# Mutants of a minibinder against bacterial ribonuclease H

Target, bacterial ribonuclease H: MENMMKVTIYTDGACSGNPGAGGWAAVLMVADRKKEISGYEATTTNNRMELQAVIEALKCLKFSCEVDLYSDSAYVVNAFKQNWLGNWQKNGWKNAAKQDVSNKDQWQELLRLSKLHRITWHKVRGHSDNIYNNRCDELAVAAYKEAGKASKTGEK

Starting binder: MSERERERRILDSALGPAIGDRDDDDWARRVLGLDPRDRRILRALLRRPFREAGSEEAAERLRHIDRLFDRIDREDERRR

In silico complex, binder last:
Amino acid sequence: MENMMKVTIYTDGACSGNPGAGGWAAVLMVADRKKEISGYEATTTNNRMELQAVIEALKCLKFSCEVDLYSDSAYVVNAFKQNWLGNWQKNGWKNAAKQDVSNKDQWQELLRLSKLHRITWHKVRGHSDNIYNNRCDELAVAAYKEAGKASKTGEK
Amino acid sequence: MSERERERRILDSALGPAIGDRDDDDWARRVLGLDPRDRRILRALLRRPFREAGSEEAAERLRHIDRLFDRIDREDERRR
Repeated sequence: MENMMKVTIYTDGACSGNPGAGGWAAVLMVADRKKEISGYEATTTNNRMELQAVIEALKCLKFSCEVDLYSDSAYVVNAFKQNWLGNWQKNGWKNAAKQDVSNKDQWQELLRLSKLHRITWHKVRGHSDNIYNNRCDELAVAAYKEAGKASKTGEK
Repeated sequence: MSERERERRILDSALGPAIGDRDDDDWARRVLGLDPRDRRILRALLRRPFREAGSEEAAERLRHIDRLFDRIDREDERRR
């Protein structure tokens, strides 16, 4: 068993509609260090923001890490736990209707990033008072609300 | 201090590059503060997952790690 850098990551995405303005956030923790990141997208979906949060969090990791990743998104977590990605690689990234799977672009990037690390995926219930998941939600919502302020004139 | 405990402390010293801030100077200072034995251990630990992977991306990551540590070792020699 090898020693690796251990990182704990919480992610969340939020969207004001489907589609609508959305934000993503992550909290990354190693030992006693913590980093928060977030961003927004003007027109997006909740699932795209959930995926983007994970993508951006893994992009912060400069070396191969042992990662405990927490997400409240069943969409994200089940893709890895139920091996959707393996099946999509075998069938050319097609759904049952023989069209490209939704969010193929993000899934391919996430697959590439995930191969660089040893990731354990954890499903989180937000209500069970996980402070870091709640923090990610706050950051994600704040990110797209701040973007909305920049584009508005006269609204209050 | 056990071997496993030492390895973990060494890895923790490299956390800047792991999670965030792109202050390469801060990371270099942390690694330079390790004695040469611990730097060799850190280098080996960081290289191992990419060495085992065998891809061209992994090879590029190995070269990056080696260039970084070669720079740090040269800096250490200048201080002597």

All complexes described here are computer models, and every binding outcome is a prediction drawn from them, not a measurement.

## Binder helices 1 and 3 and the loop after helix 1

The first mutant carries L11G, in helix 1. The starting binder, which serves as the working design, has no reliable modeled position on the target, so neither L11 nor any other residue has assignable contacts. Predicted affinity worsens, and the mutation is dropped. The mutant cannot be placed either. Glycine removes a hydrophobic side chain and tends to destabilize helices, either of which could account for the loss.

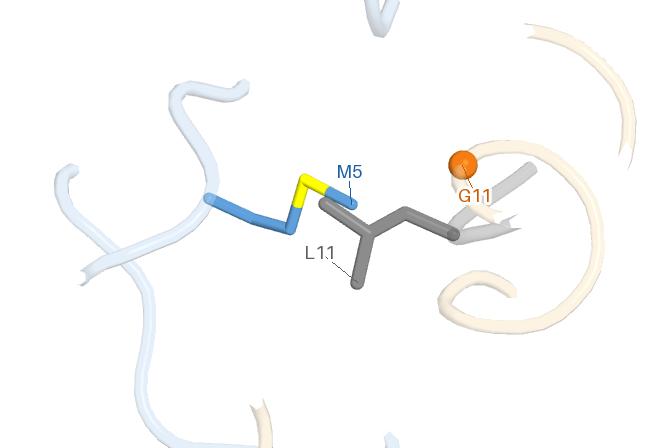
Binder mutation L11G near target M5, with the two binders superposed, the old side chain gray, the new one orange and target residues blue. Only one of the repeated predictions is pictured each time, with dashes for its possible hydrogen bonds; only those that persist from model to model count as bonds in the text.

R48Y replaces a flexible, positive side chain in helix 3 with an aromatic one. It is predicted to weaken binding and is not kept. The docking stays uncertain, so no contact explains the result.

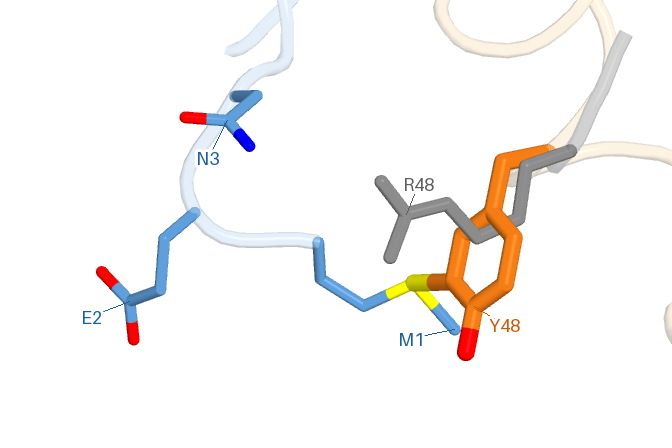
Binder mutation R48Y with target M1, E2 and N3.

R48H puts a smaller, mostly neutral ring at the same position. With it in place, the binder is expected to hold the target more loosely, and R48 stays. This complex is also unresolved.

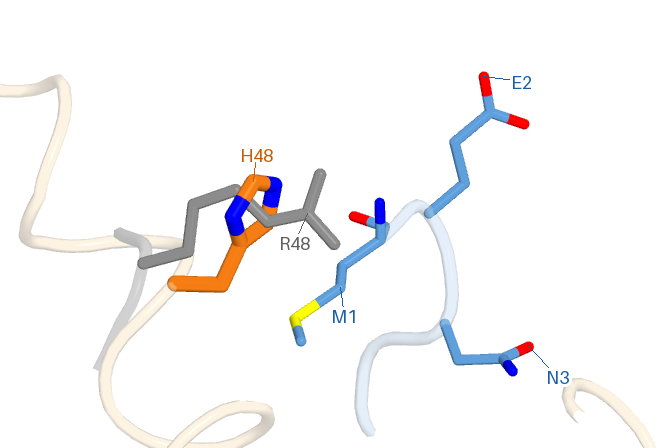
Binder mutation R48H with target M1, E2 and N3.

The next mutant combines A14Q in helix 1 with L46F in helix 3, enlarging two nonpolar residues and making the first polar. The computed verdict is unfavorable, and both are dropped. No dependable complex emerges, and their effects cannot be separated.

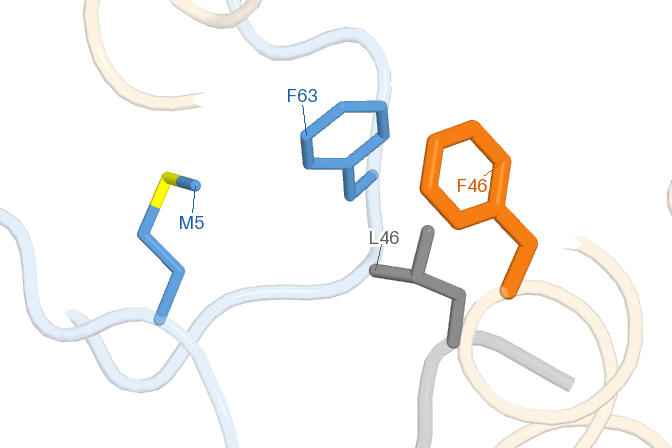
Binder mutation L46F with target M5 and F63.

R22K exchanges one positive residue for another in the loop after helix 1. If the binder takes it on, predicted engagement is roughly preserved, as might be expected when the charge is conserved. The placement is still uncertain, and the working design keeps R22.

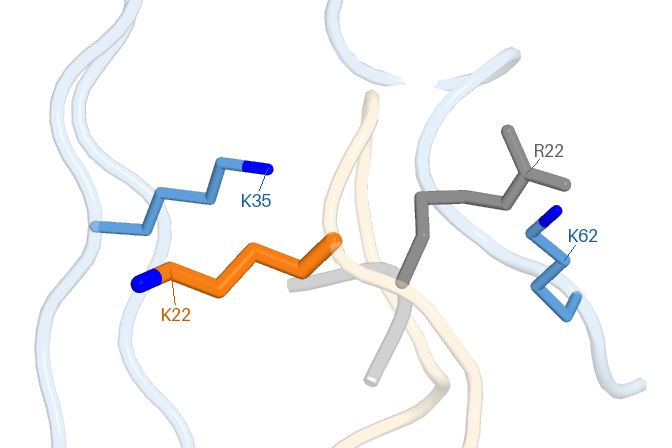
Binder mutation R22K with target K35 and K62.

G16R adds a long, charged side chain to helix 1 where there was none. Modeled affinity falls, so G16 remains. Crowding is conceivable, but the model is too uncertain to show it.

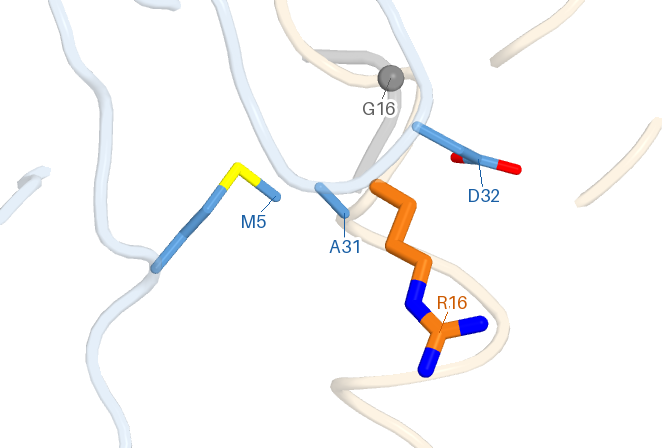
Binder mutation G16R, in superposition, with target M5, A31 and D32.

R48L tries an aliphatic residue in place of the helix 3 arginine. It weakens predicted binding and is set aside, again without a settled complex. Tyrosine, histidine and leucine all give up arginine's charge and reach, which suggests that one of these properties matters.

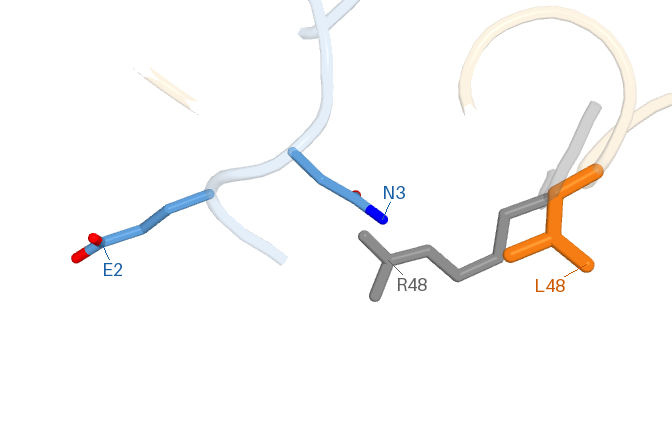
Binder mutation R48L with target E2 and N3.

## Binder helices 3 and 4 and the loop after helix 1

R61I replaces a charged residue in helix 4 with a branched hydrophobic one. The resulting binder is predicted to bind more loosely and is not retained. Isoleucine is less favorable in a helix than arginine, but there are no trustworthy contacts against which to test that explanation.

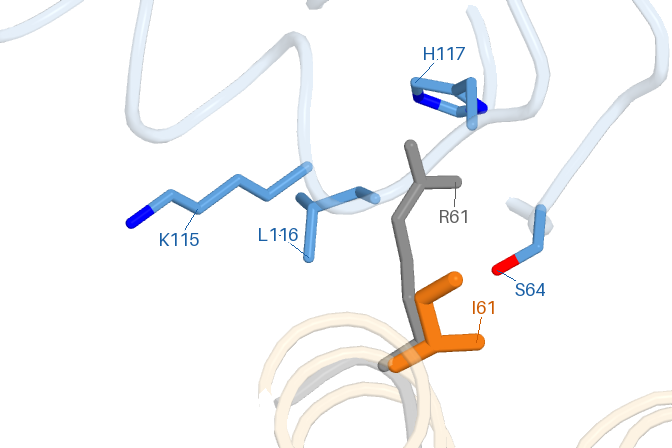
Binder mutation R61I, in superposition, with target S64, K115, L116 and H117.

L46F, F50L and E52R together move an aromatic ring one turn along helix 3 and reverse a charge. The prediction is unfavorable, and none is carried forward. The binder remains unplaced, and no single mutation can be blamed.

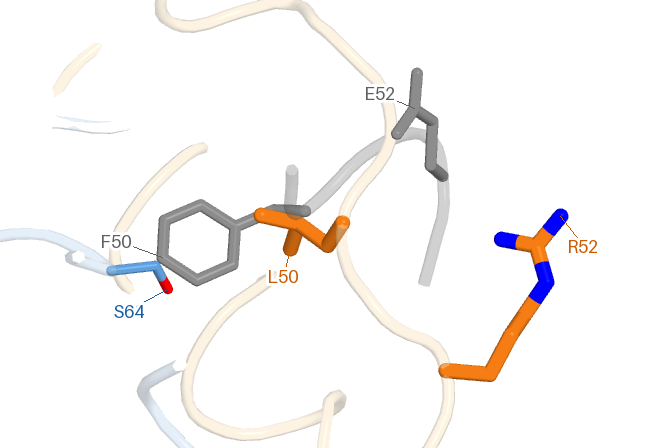
Binder mutations F50L and E52R, in superposition, with target S64.

G20V restricts a flexible position in the loop after helix 1. Engagement with the target is expected to stay about the same, and G20 is retained. The loop appears to tolerate valine without gaining a defined place on the target.

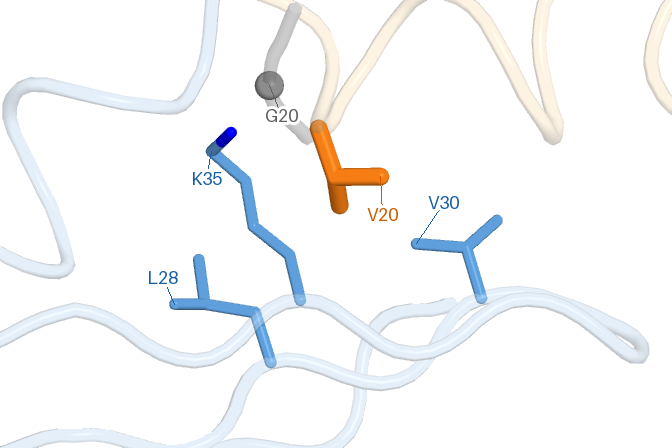
Binder mutation G20V with target L28, V30 and K35.

L46Y, F50I and E52Q again move the ring in helix 3, this time neutralizing the charge. Computed affinity worsens, and the set is dropped. The complex is too uncertain to reveal a cause.

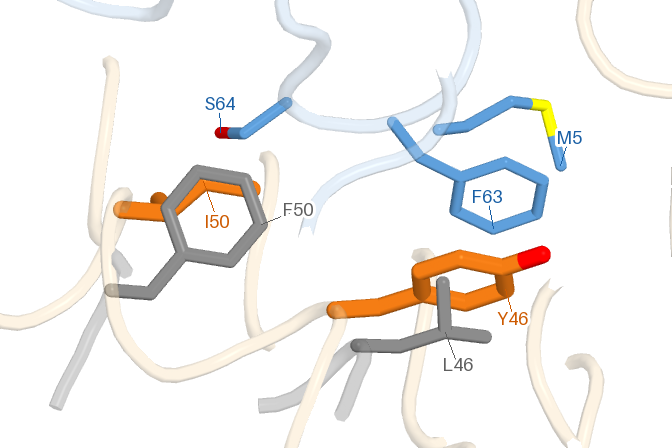
Binder mutations L46Y and F50I with target M5, F63 and S64.

L46W alone places the largest aromatic side chain at position 46. It is predicted to weaken binding, and leucine stays. No contacts can be assigned, but every mutant with a ring here has fared worse, which hints at limited room. Only this one tests the position in isolation.

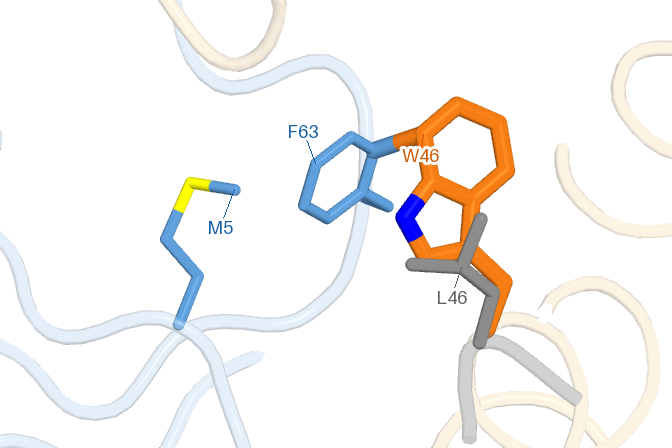
Binder mutation L46W with target M5 and F63.

## The prolines of binder helices 1 and 3, and helix 4

P49H exchanges the rigid proline of helix 3 for histidine. The mutant is expected to bind less tightly and is discarded. It has no settled position on the target, leaving the reason open.

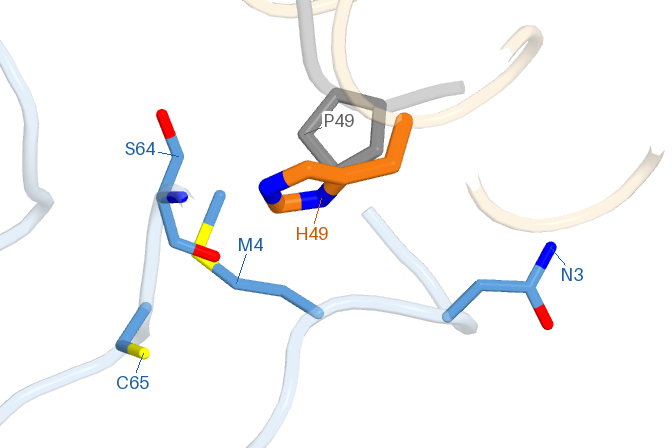
Binder mutation P49H, in superposition, with target N3, M4, S64 and C65.

P17V replaces the proline of helix 1, which likewise has no assignable contacts. The computed verdict is favorable, and this mutant becomes the working design. The binder now docks in a defined way, with V17 just grazing target R33, K62 and F63. Such light contact seems insufficient to explain the gain. Valine restores the backbone amide hydrogen that proline lacks, and may let helix 1 take a shape better suited to the target.

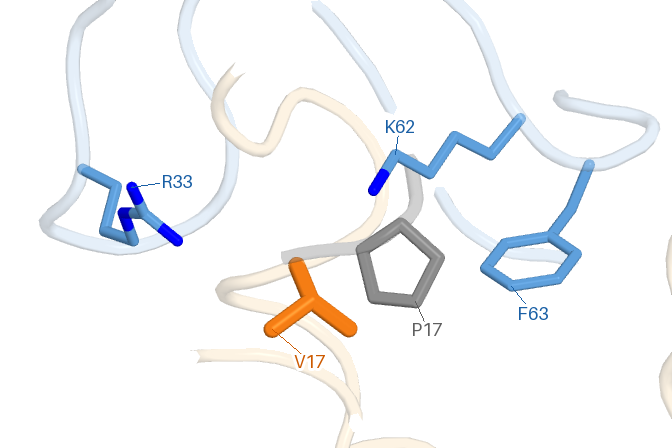
Binder mutation P17V with target R33, K62 and F63.

P49G removes the proline ring in helix 3, which in the working design rests against target S64. If the binder takes on this mutation, its predicted engagement is severely impaired, so P49 stays. The defined docking is lost. In this background, the ring's contact or its rigidity may be needed to hold helix 3 in place.

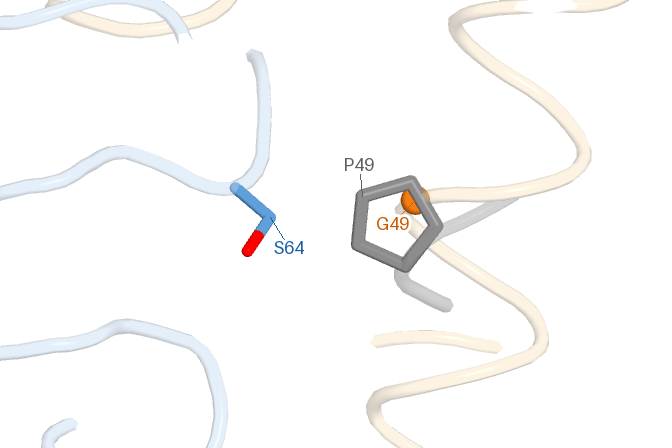
Binder mutation P49G, in superposition, with target S64.

I65Y alters a helix 4 residue that lies against target F63. Predicted affinity drops sharply, and the mutation is rejected. The binder can no longer be placed with confidence. The longer, polar-tipped tyrosine may fit poorly where isoleucine meets the phenyl ring, or may disturb packing among the binder's helices.

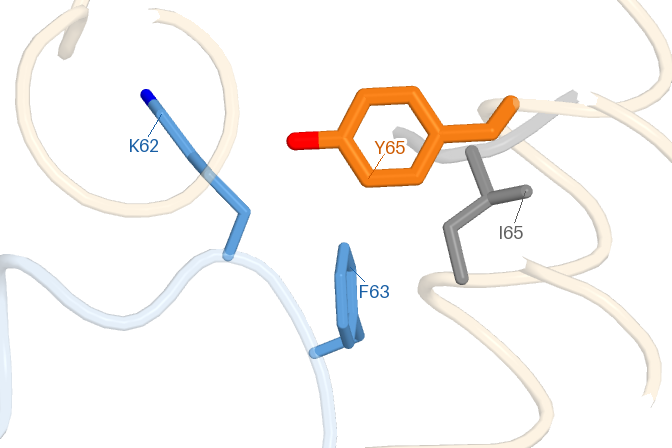
Binder mutation I65Y with target K62 and F63.

## The surface around target F63 and the strand at R33

The next mutant combines A18L, P49G and A53Y. Beforehand, binder A18 touches target M5 and shares a backbone hydrogen bond with target K62, P49 rests on target S64, and A53 has no consistent partner. The combination greatly strengthens predicted binding and becomes the working design.

L18 keeps the backbone bond and the M5 contact while extending to target L61, F63 and C65. G49 forms a backbone-to-backbone hydrogen bond with target S64. Y53 lies against target K62, F63, L116 and H117, and its backbone also bonds to S64. The binder shifts as well: its D12 gains a salt bridge to target R33, A14 meets target M5, and L15 meets target R33. Binder L11 loses target N3 and M5, and binder I19 loses target L28.

The larger side chains plausibly cover hydrophobic surface that alanine cannot reach, while glycine may let the backbones approach. No one mutation can be credited. P49G was strongly unfavorable alone, so its effect appears to depend on its partners, or to be outweighed by them.

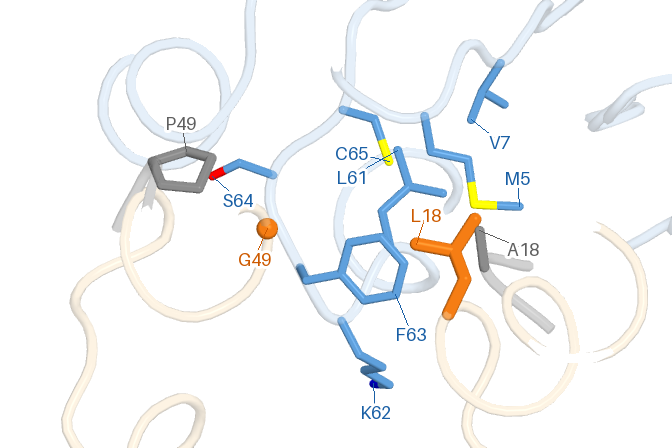
Binder mutations A18L and P49G with target M5, L61, K62, F63, S64 and C65.

L18P targets the leucine that contacts target M5, L61, F63 and C65 and bonds through its backbone to K62. With proline there, the binder is predicted to bind far more loosely, and L18 is kept. No reliable complex remains. Proline shortens the hydrophobic reach, cannot donate a backbone hydrogen bond and may distort helix 1, and any of these could contribute.

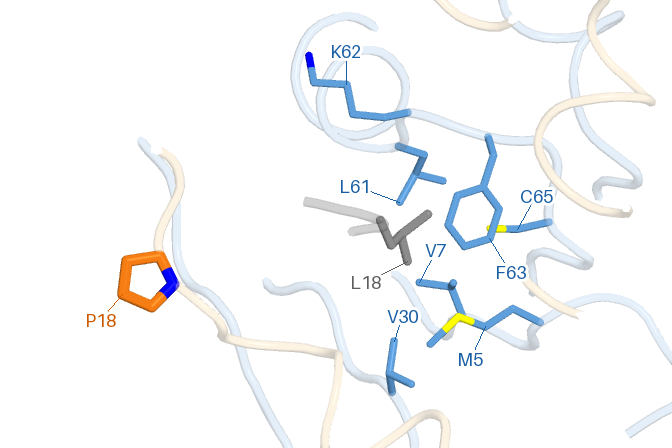
Binder mutation L18P, in superposition, with target M5, L61, K62, F63 and C65.

R4E and L15F are made together in helix 1. Binder R4 has no lasting target contact, whereas L15 lies against target V30 and R33. The predicted verdict is favorable, and both are carried forward. E4 also stays clear of the target, while F15 retains V30 and R33 and adds K34 and K35. Binder R8 now packs against target D32 and forms a salt bridge with it, and the backbone of binder D12 bonds to target R33.

The broad phenyl ring probably suits the valine and the aliphatic stems of these basic residues. R4E could also help, through overall charge or helix stability, and the two are not tested apart.

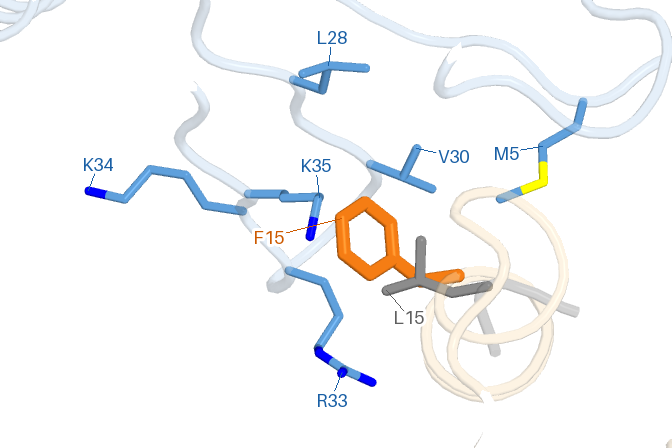
Binder mutation L15F with target V30, R33, K34 and K35.

## The modeled interface

The best design carries R4E, L15F, P17V, A18L, P49G and A53Y. It has a confidently modeled interface and is predicted to bind far better than the starting binder.

Final binder: MSEEERERRILDSAFGVLIGDRDDDDWARRVLGLDPRDRRILRALLRRGFREYGSEEAAERLRHIDRLFDRIDREDERRR

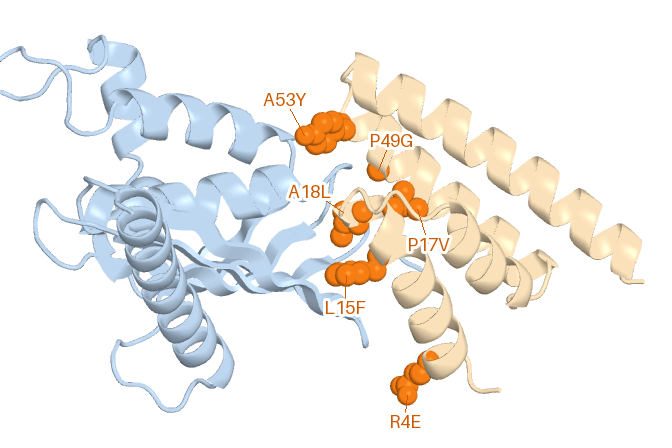
The whole final complex, with the target pale blue, the binder pale orange and the side chains that differ from the start as orange spheres.

The predictions favor hydrophobic coverage of target F63 and M5. Binder V17, L18, L46, F50 and Y53 surround F63, while A14, L18 and L45 meet M5. Leucine at binder position 18 spans both. The best design places aromatic rings on either side, F15 along target V30 and R33 to K35, and Y53 toward target L116 and H117, although each was introduced with other mutations.

Polar contacts appear to fix the alignment. Binder L18 and G49 bond to the backbone of target K62 and S64, and a positive side chain at binder position 8 pairs with target D32. Like charges remain close between binder D12 and target D32, binder R30 and target R33, and binder R48 and target R118. Relieving them is not necessarily helpful, since every replacement of R48 in the starting binder lowered predicted affinity.

The predictions argue against proline at binder positions 17 and 18, tyrosine at 65, and glycine at 49 without the accompanying mutations at 18 and 53. With less certainty, because those complexes were poorly defined, they also disfavor aromatic residues at 46, glycine at 11, arginine at 16, histidine at 49 and isoleucine at 61.